The target is a bacterial phosphoglycolate phosphatase, an enzyme that removes the phosphate from 2-phosphoglycolate. The site on it is made of helices and neighbouring loops, and the binder is a nanobody of 115 residues.

Target sequence: MNIIFDLDGTLIDSKPRLHQLFQHLVPESKLSFSEYWELKFAGHSNETIVSDRFGFNARAVTEFRRDWMALIESPSFLERDVNFTGMHEALDELKESARLYVCTARQFVNPVHVQLEALNLLGYFDEVMVTEQRNTKEFLIAQKVSNLTSHDWVVGDTGKDVQVGMALGVNTCAVLTGFMTADALSRYSPKIILESVIEFKL

Starting nanobody: QVQLQESGGGLVQAGGSLRLSCAASGSLSGNNIITWYRQAPGKQREWVATMYFSGSLRYASSVEGRFTLSRDNAKNTVYLQMNSLKPEDTAVYYCNLLEEGHIYWGQGTQVTVSS

Backbone model:
């Protein structure tokens, strides 16, 4: 059995990193962690927030996006991510019965490996797949994970992760630890919605 | 590793001008953002102005039209030209640098505007 996990919002908590980078790129912002994530859960992009609440014109929005992409995977921002409590124990248990994989939409391979090593997560996974902004998750998983069957799983925190699992003909689990509400995720018809990976049992 | 040094503060009459400097020591990659904040006694720190690496500038509404950011790349220095100063501009002014994901603060420089 194969289980393919997303990274951000699924295996690690990236919400503090995203809020903190937003505050650094929008120095006039006084949005608290809760206020920022309320906007994100309501479906607002960072671009919409900066244009609508902070008056960024089209050029400023373009520059914000460029700066975001340049900084969001930098070492000092990645250091702001934390493990979910109980994640190592959950992965220990799953590894007894499954091969575990990561597939992430990150830009760079090496920072992912460095971060997973620093969090003591890297050793759980047979393969760490990174799209690098040039491949789909579907393509990488089909290329790197041999013998995919309808008994295998994709586990992630976004509707895109559910769509990836459906495109591959595998089971789909959505988790509520990331960037979307249960209501938003339910529209993608995942096989199951869980509060966390920690509740995922074979 | 970067160190920031603010300078150019002082006492000035209302309607006067000052130029603050924020000088960075060390190697800069060129992908940086420099922000001025200010803090008046008993108040929270407030945003004043930001210079993005592209040269794009943003100003707080309270200072727009009176304050101007500029940069001297040869000296790794950003300037805040403050014209038409008002007593409400009295504060400690802080320089903040975001460089390669690292955040650096200067110690601040006092600006006092007398009526």

Residues are numbered sequentially along each chain, not by an antibody scheme. All structures and changes in binding described here are predicted, not measured. Each round mutates the reference, the best design so far, and is compared with it.

Round 1. In the nanobody's CDR2, S54 hydrogen-bonds to the target's E63 and rests against it. Would the binder bind better or worse after S54Y?

Prediction: Much worse. The variant cannot be placed reliably on the target. Serine holds its hydroxyl close to the backbone, whereas tyrosine carries it beyond a bulky ring, probably too far out to keep the bond.

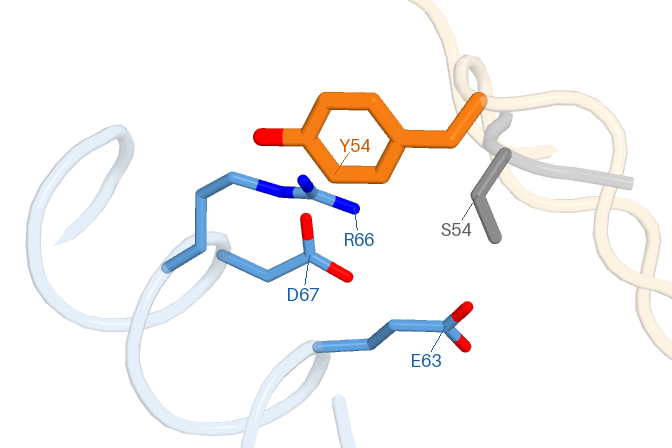
S54Y beside the target's E63, R66 and D67, with the old side chain in gray, the new one in orange and target residues in blue. Each close-up shows one of several predicted models, with close polar atoms joined by dashes; the text goes by what most predictions agree on, which may be fewer bonds.

Round 2. R58, also in CDR2, forms a salt bridge with the target's E28, hydrogen-bonds to the backbone of its F54 and lies against its F56. Assess whether R58H damages binding.

Prediction: It does; binding suffers severely. No trustworthy complex emerges. Histidine is shorter and mostly uncharged, so it is unlikely to sustain the salt bridge.

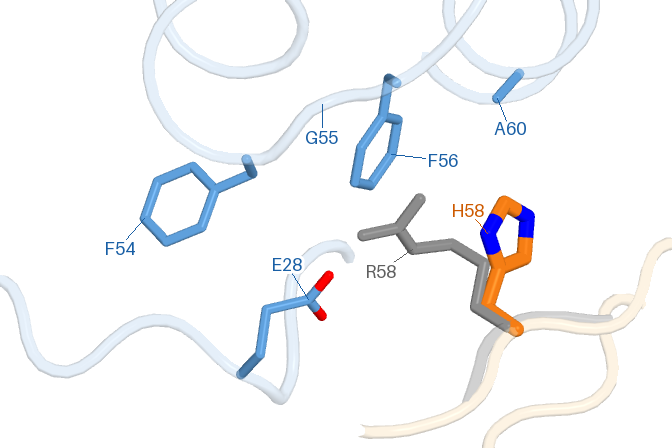
R58H, laid onto the earlier design's pose, near the target's E28, F54 and F56.

Round 3. G101 in CDR3 makes a backbone hydrogen bond to the target's S76. Does G101Y strengthen binding?

Prediction: Yes, greatly, and this variant becomes the reference. Y101 packs against the target's P75. The backbones of the binder's E99 and E100 now bond to the target's S76 and S74 respectively, and the binder's F53 meets the target's L71. Aromatic rings sit well on proline, and replacing a flexible glycine may also steady the loop.

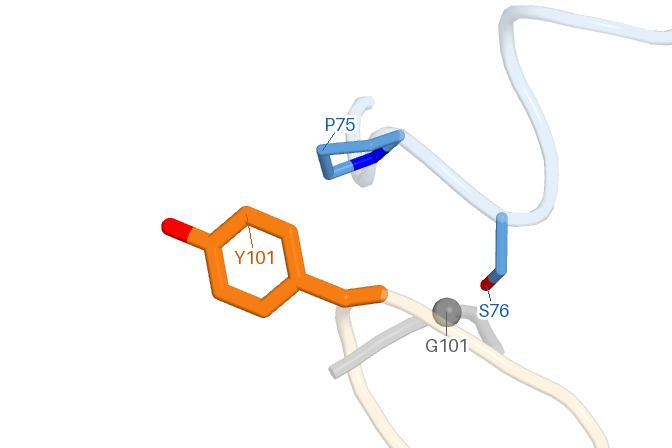
G101Y, with the old binder laid onto the new pose, beside the target's P75 and S76.

Round 4. Y52 in CDR2 hydrogen-bonds to the backbone of the target's L25. If we swap in Y52N, does the binder hold on any differently?

Prediction: Not really; it holds much as before, and the reference keeps Y52. N52 bonds to the target's E63 instead, and the binder's S54 gains packing on that glutamate. One polar contact seems to compensate for another.

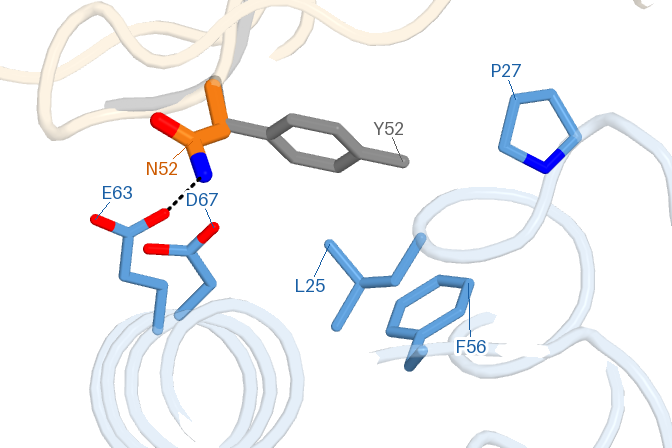
Y52N among the target's L25, P27, E63 and D67.

Round 5. T35 in CDR1 packs against the target's P27. Would binding be better or worse after T35S?

Prediction: Far worse. The model no longer settles on a binding position. Serine lacks only threonine's methyl group, which suggests that this small nonpolar contact with the proline matters, though the methyl may also support the nanobody's own structure.

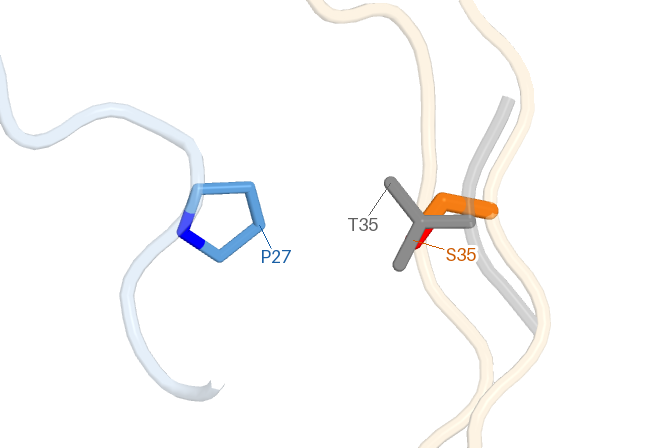
T35S next to the target's P27.

Round 6. I103 in CDR3 rests on the target's H24 and F77. Assess whether I103V harms binding.

Prediction: It does; binding weakens. V103 only grazes the target's H24 and R80, and the packing on F77 is gone. One carbon shorter, valine apparently cannot fill the space against the two rings.

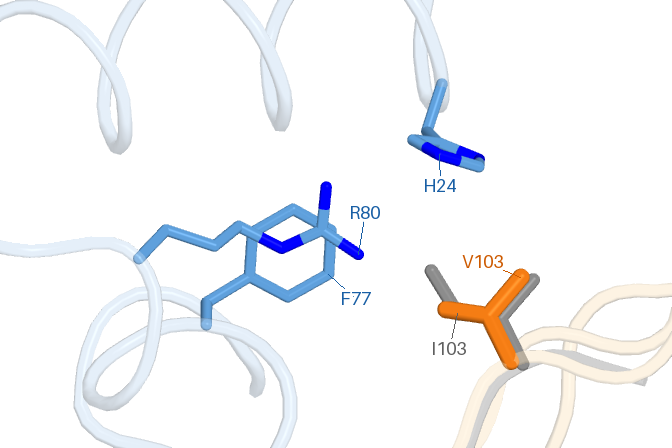
I103V facing the target's H24, F77 and R80.

Round 7. The binder's Y52 bonds to the target's L25 backbone, its S56 in CDR2 bonds to the target's E63, and its I103 packs on H24 and F77. Do Y52V, S56R and I103V together strengthen binding?

Prediction: No, binding gets much weaker. The arrangement of the complex becomes uncertain. I103V is unfavorable alone, and the larger drop here suggests a further cost in CDR2. Valine has no side-chain hydrogen bond to offer, and arginine may be repelled by the target's R59, but neither is tested separately.

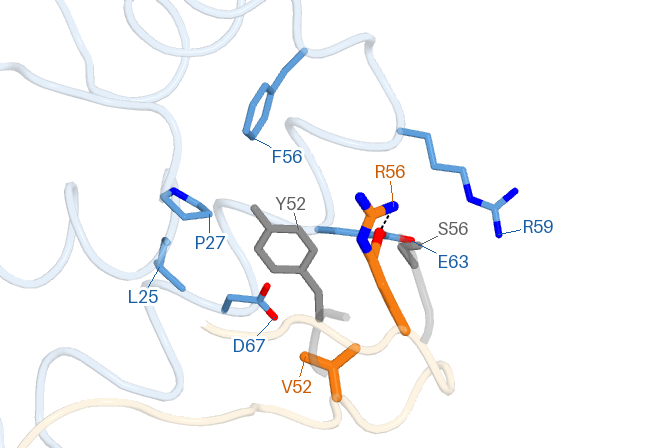
S56R and Y52V near the target's L25, P27, R59 and E63.

Round 8. L98 in CDR3 nestles against the target's H24, L71 and F77. With L98F swapped in, does the binder hold on any differently?

Prediction: Yes, it loses much of its hold. No dependable pose is found. Both side chains are hydrophobic, so shape is the likely problem: a rigid ring may not fit where leucine does.

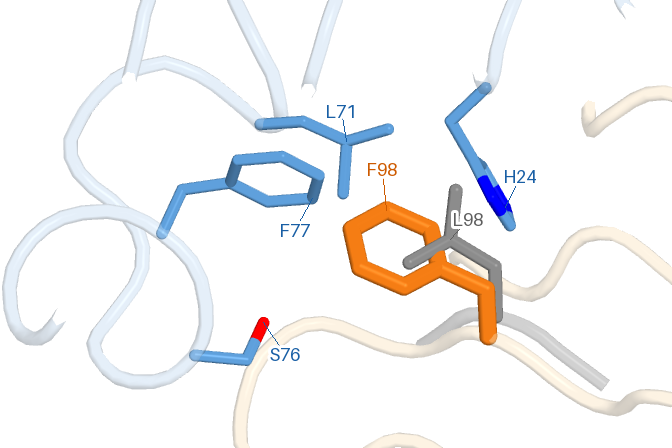
L98F among the target's H24, L71 and F77.

Round 9. F53 in CDR2 packs on the target's D67, A70 and L71, while the binder's S56 bonds to E63 and its I103 touches H24 and F77. Would binding be better or worse after F53W, S56T and I103Y?

Prediction: Much worse. The variant has no convincing placement. All three side chains grow, so crowding is plausible, but no single mutation can be blamed.

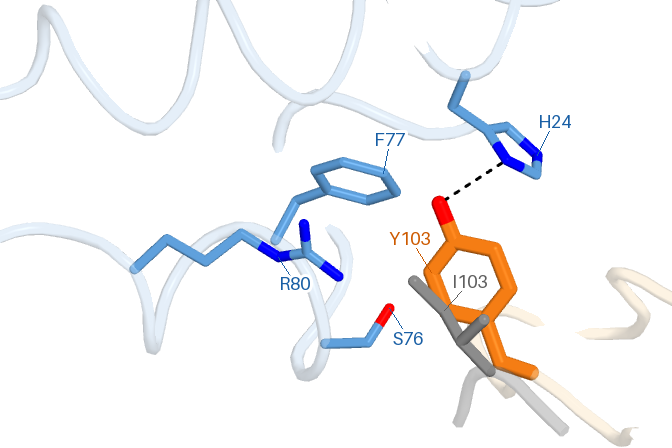
I103Y beside the target's H24, F77 and R80.

Round 10. The binder's R58 pairs with the target's E28 and lies against the target's F56. Assess whether R58K damages binding.

Prediction: It does, and badly. The model cannot position this variant with confidence. Lysine keeps the charge, so charge alone appears insufficient. Taken with R58H, this points to arginine's reach and its flat guanidinium group, which can both engage a carboxylate and lie against a ring.

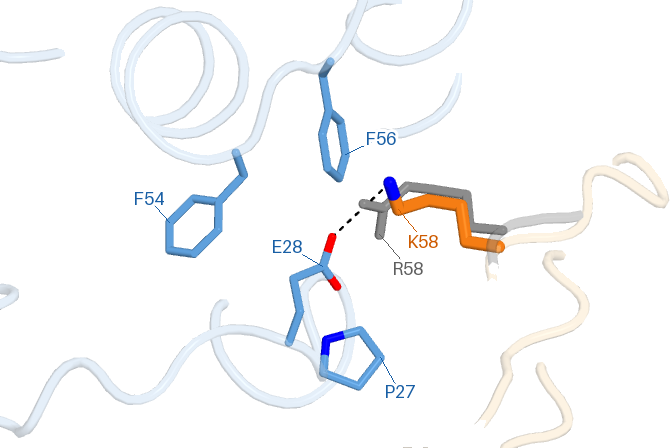
R58K near the target's E28, F54 and F56.

Round 11. L28 in the binder's CDR1 has no consistent contact with the target. Does L28D strengthen binding?

Prediction: Yes, it does, and the variant becomes the reference, carrying Y101 and D28. The aspartate makes no lasting contact either, so the contacts do not explain the gain. An indirect effect on the loop's shape is possible.

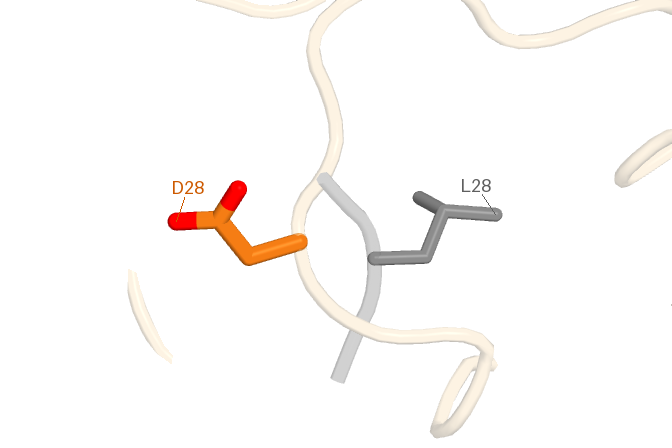
L28D, with no target residue close enough to be drawn.

Round 12. The binder's F53 packs on the target's D67 and L71. In CDR3, E99 bonds through its backbone to the target's S76, which H102 only brushes. If we swap in F53A, E99V and H102A, does the binder hold on any differently?

Prediction: Yes, it holds far less well. A53 hardly reaches D67, V99 merely skims L71 and S76, and A102 still just brushes S76. CDR3 also loses the packing of L98 on H24 and of Y101 on P75, along with E100's bond to the S76 backbone. The binder's I33, S54 and R58 gain contacts with the target's D67, E63 and F54 backbone respectively, but these seem not to offset a loosened CDR3. Which mutation is responsible remains open.

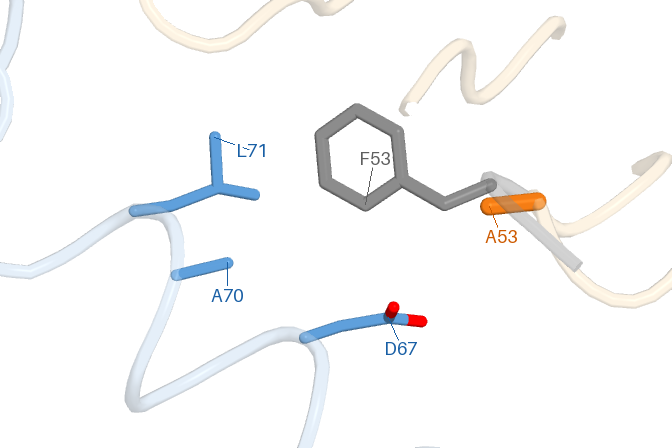
F53A opposite the target's D67, A70 and L71.

Round 13. The binder's F53 lies on the target's D67 and L71, its S56 bonds to E63, and its E99 backbone bonds to S76. Would binding be better or worse after F53L, S56F and E99D?

Prediction: Better, and all three mutations enter the reference. L53 packs on D67 and bonds to it through the binder's backbone. The binder's new F56 trades a hydrogen bond for packing across the target's R59, A60 and E63, while D99 keeps the bond to S76. The binder's I33 and Y52 also meet D67, although its E100 loses the bond to S74. Broader coverage of this helix may explain the gain, but the credit belongs to the set.

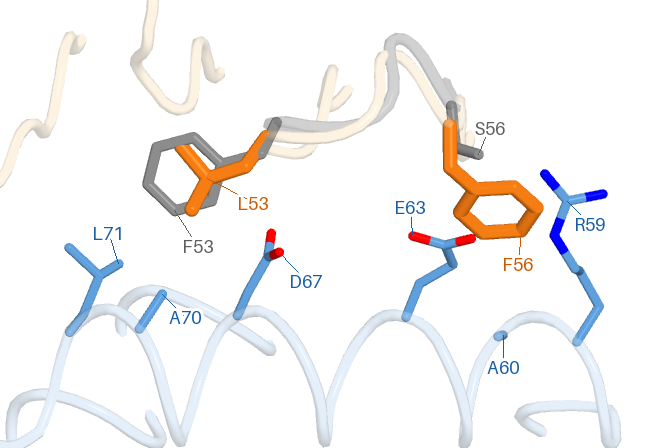
F53L and S56F along the target's R59, A60, E63, D67 and L71.

Round 14. The binder's L98 sits against the target's H24, L71 and F77. Assess whether L98R damages binding.

Prediction: It does; binding suffers. R98 keeps H24 but leaves L71 and F77 for P27, and the interface rearranges. The binder's I33 moves from D67 to H24, and its Y52 loses D67. At the target's P27, the binder's T50 gains packing and Y37 bonds to the backbone, while W47 loses contact. Together with L98F, this suggests a spot suited to a compact, nonpolar side chain.

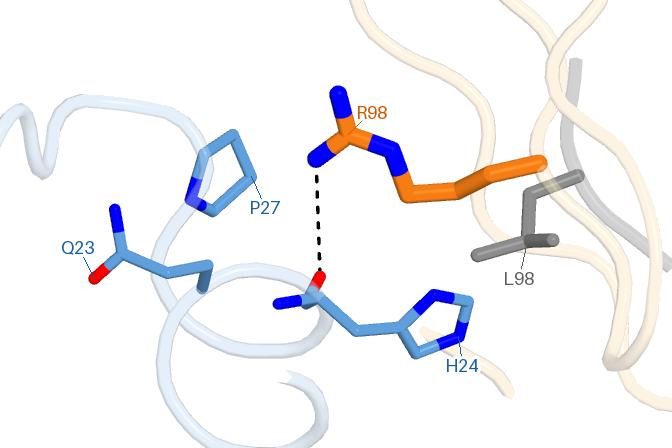
L98R, with the old binder laid onto the new pose, near the target's Q23, H24 and P27.

Round 15. E100 in CDR3 hydrogen-bonds through its backbone to the target's S76. Does E100T strengthen binding?

Prediction: No, binding stays about the same, and the reference keeps E100. T100 preserves the bonding to S76 and adds packing on the target's S74. The backbone seems to do the work here, leaving some freedom in the side chain.

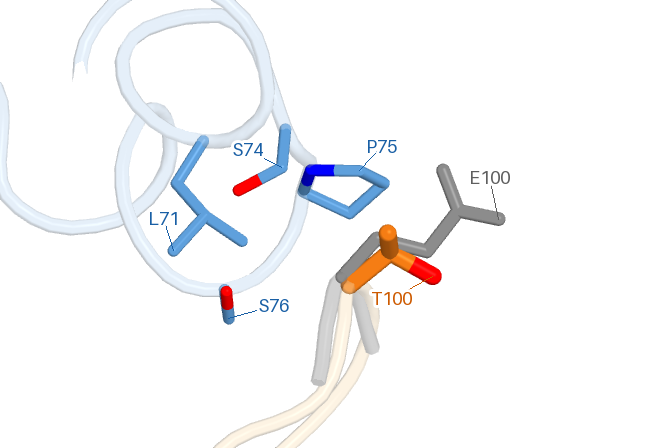
E100T beside the target's S74, P75 and S76.

The best design overall comes from round 13 and carries L28D, F53L, S56F, E99D and G101Y. It has a confidently modelled interface and is predicted to bind far better than the starting nanobody.

Final sequence: QVQLQESGGGLVQAGGSLRLSCAASGSDSGNNIITWYRQAPGKQREWVATMYLSGFLRYASSVEGRFTLSRDNAKNTVYLQMNSLKPEDTAVYYCNLLDEYHIYWGQGTQVTVSS

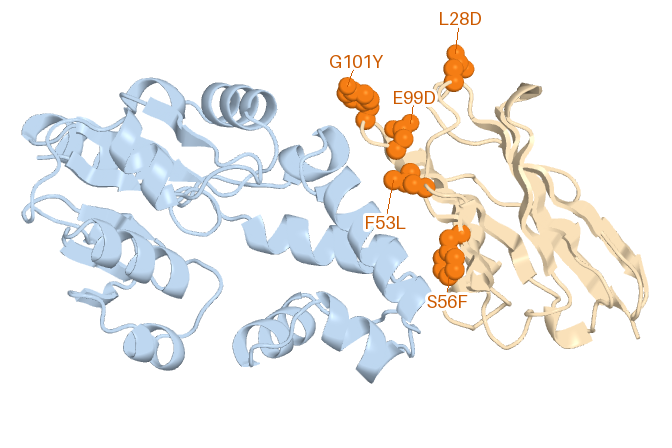
The final complex, with the target in pale blue, the binder in pale orange and the side chains that differ from the start as orange spheres.

For this target, the predictions favor a CDR3 that fits closely against H24, L71 and F77, with leucine at binder position 98 and isoleucine at 103. They also favor tyrosine at 101, against the target's P75, and a backbone at 99 and 100 that can bond to its S76. Around the target's P27 and E28, they favor threonine at binder position 35 and arginine at 58, with the framework's Y37 and W47 adding packing in the final model.

Along the target's helix from R59 to D67, the preferred binder has a small hydrogen-bonding serine at 54, plus leucine at 53 and phenylalanine at 56, a pair supported only in combination with D99. Binder position 52 accepts tyrosine or asparagine, position 100 accepts glutamate or threonine, and aspartate is favored at 28 without a direct contact. The changes to avoid are a bulky ring at 54, a ring or positive charge at 98, and the seemingly conservative T35S, R58K and I103V, each of which is predicted to weaken binding.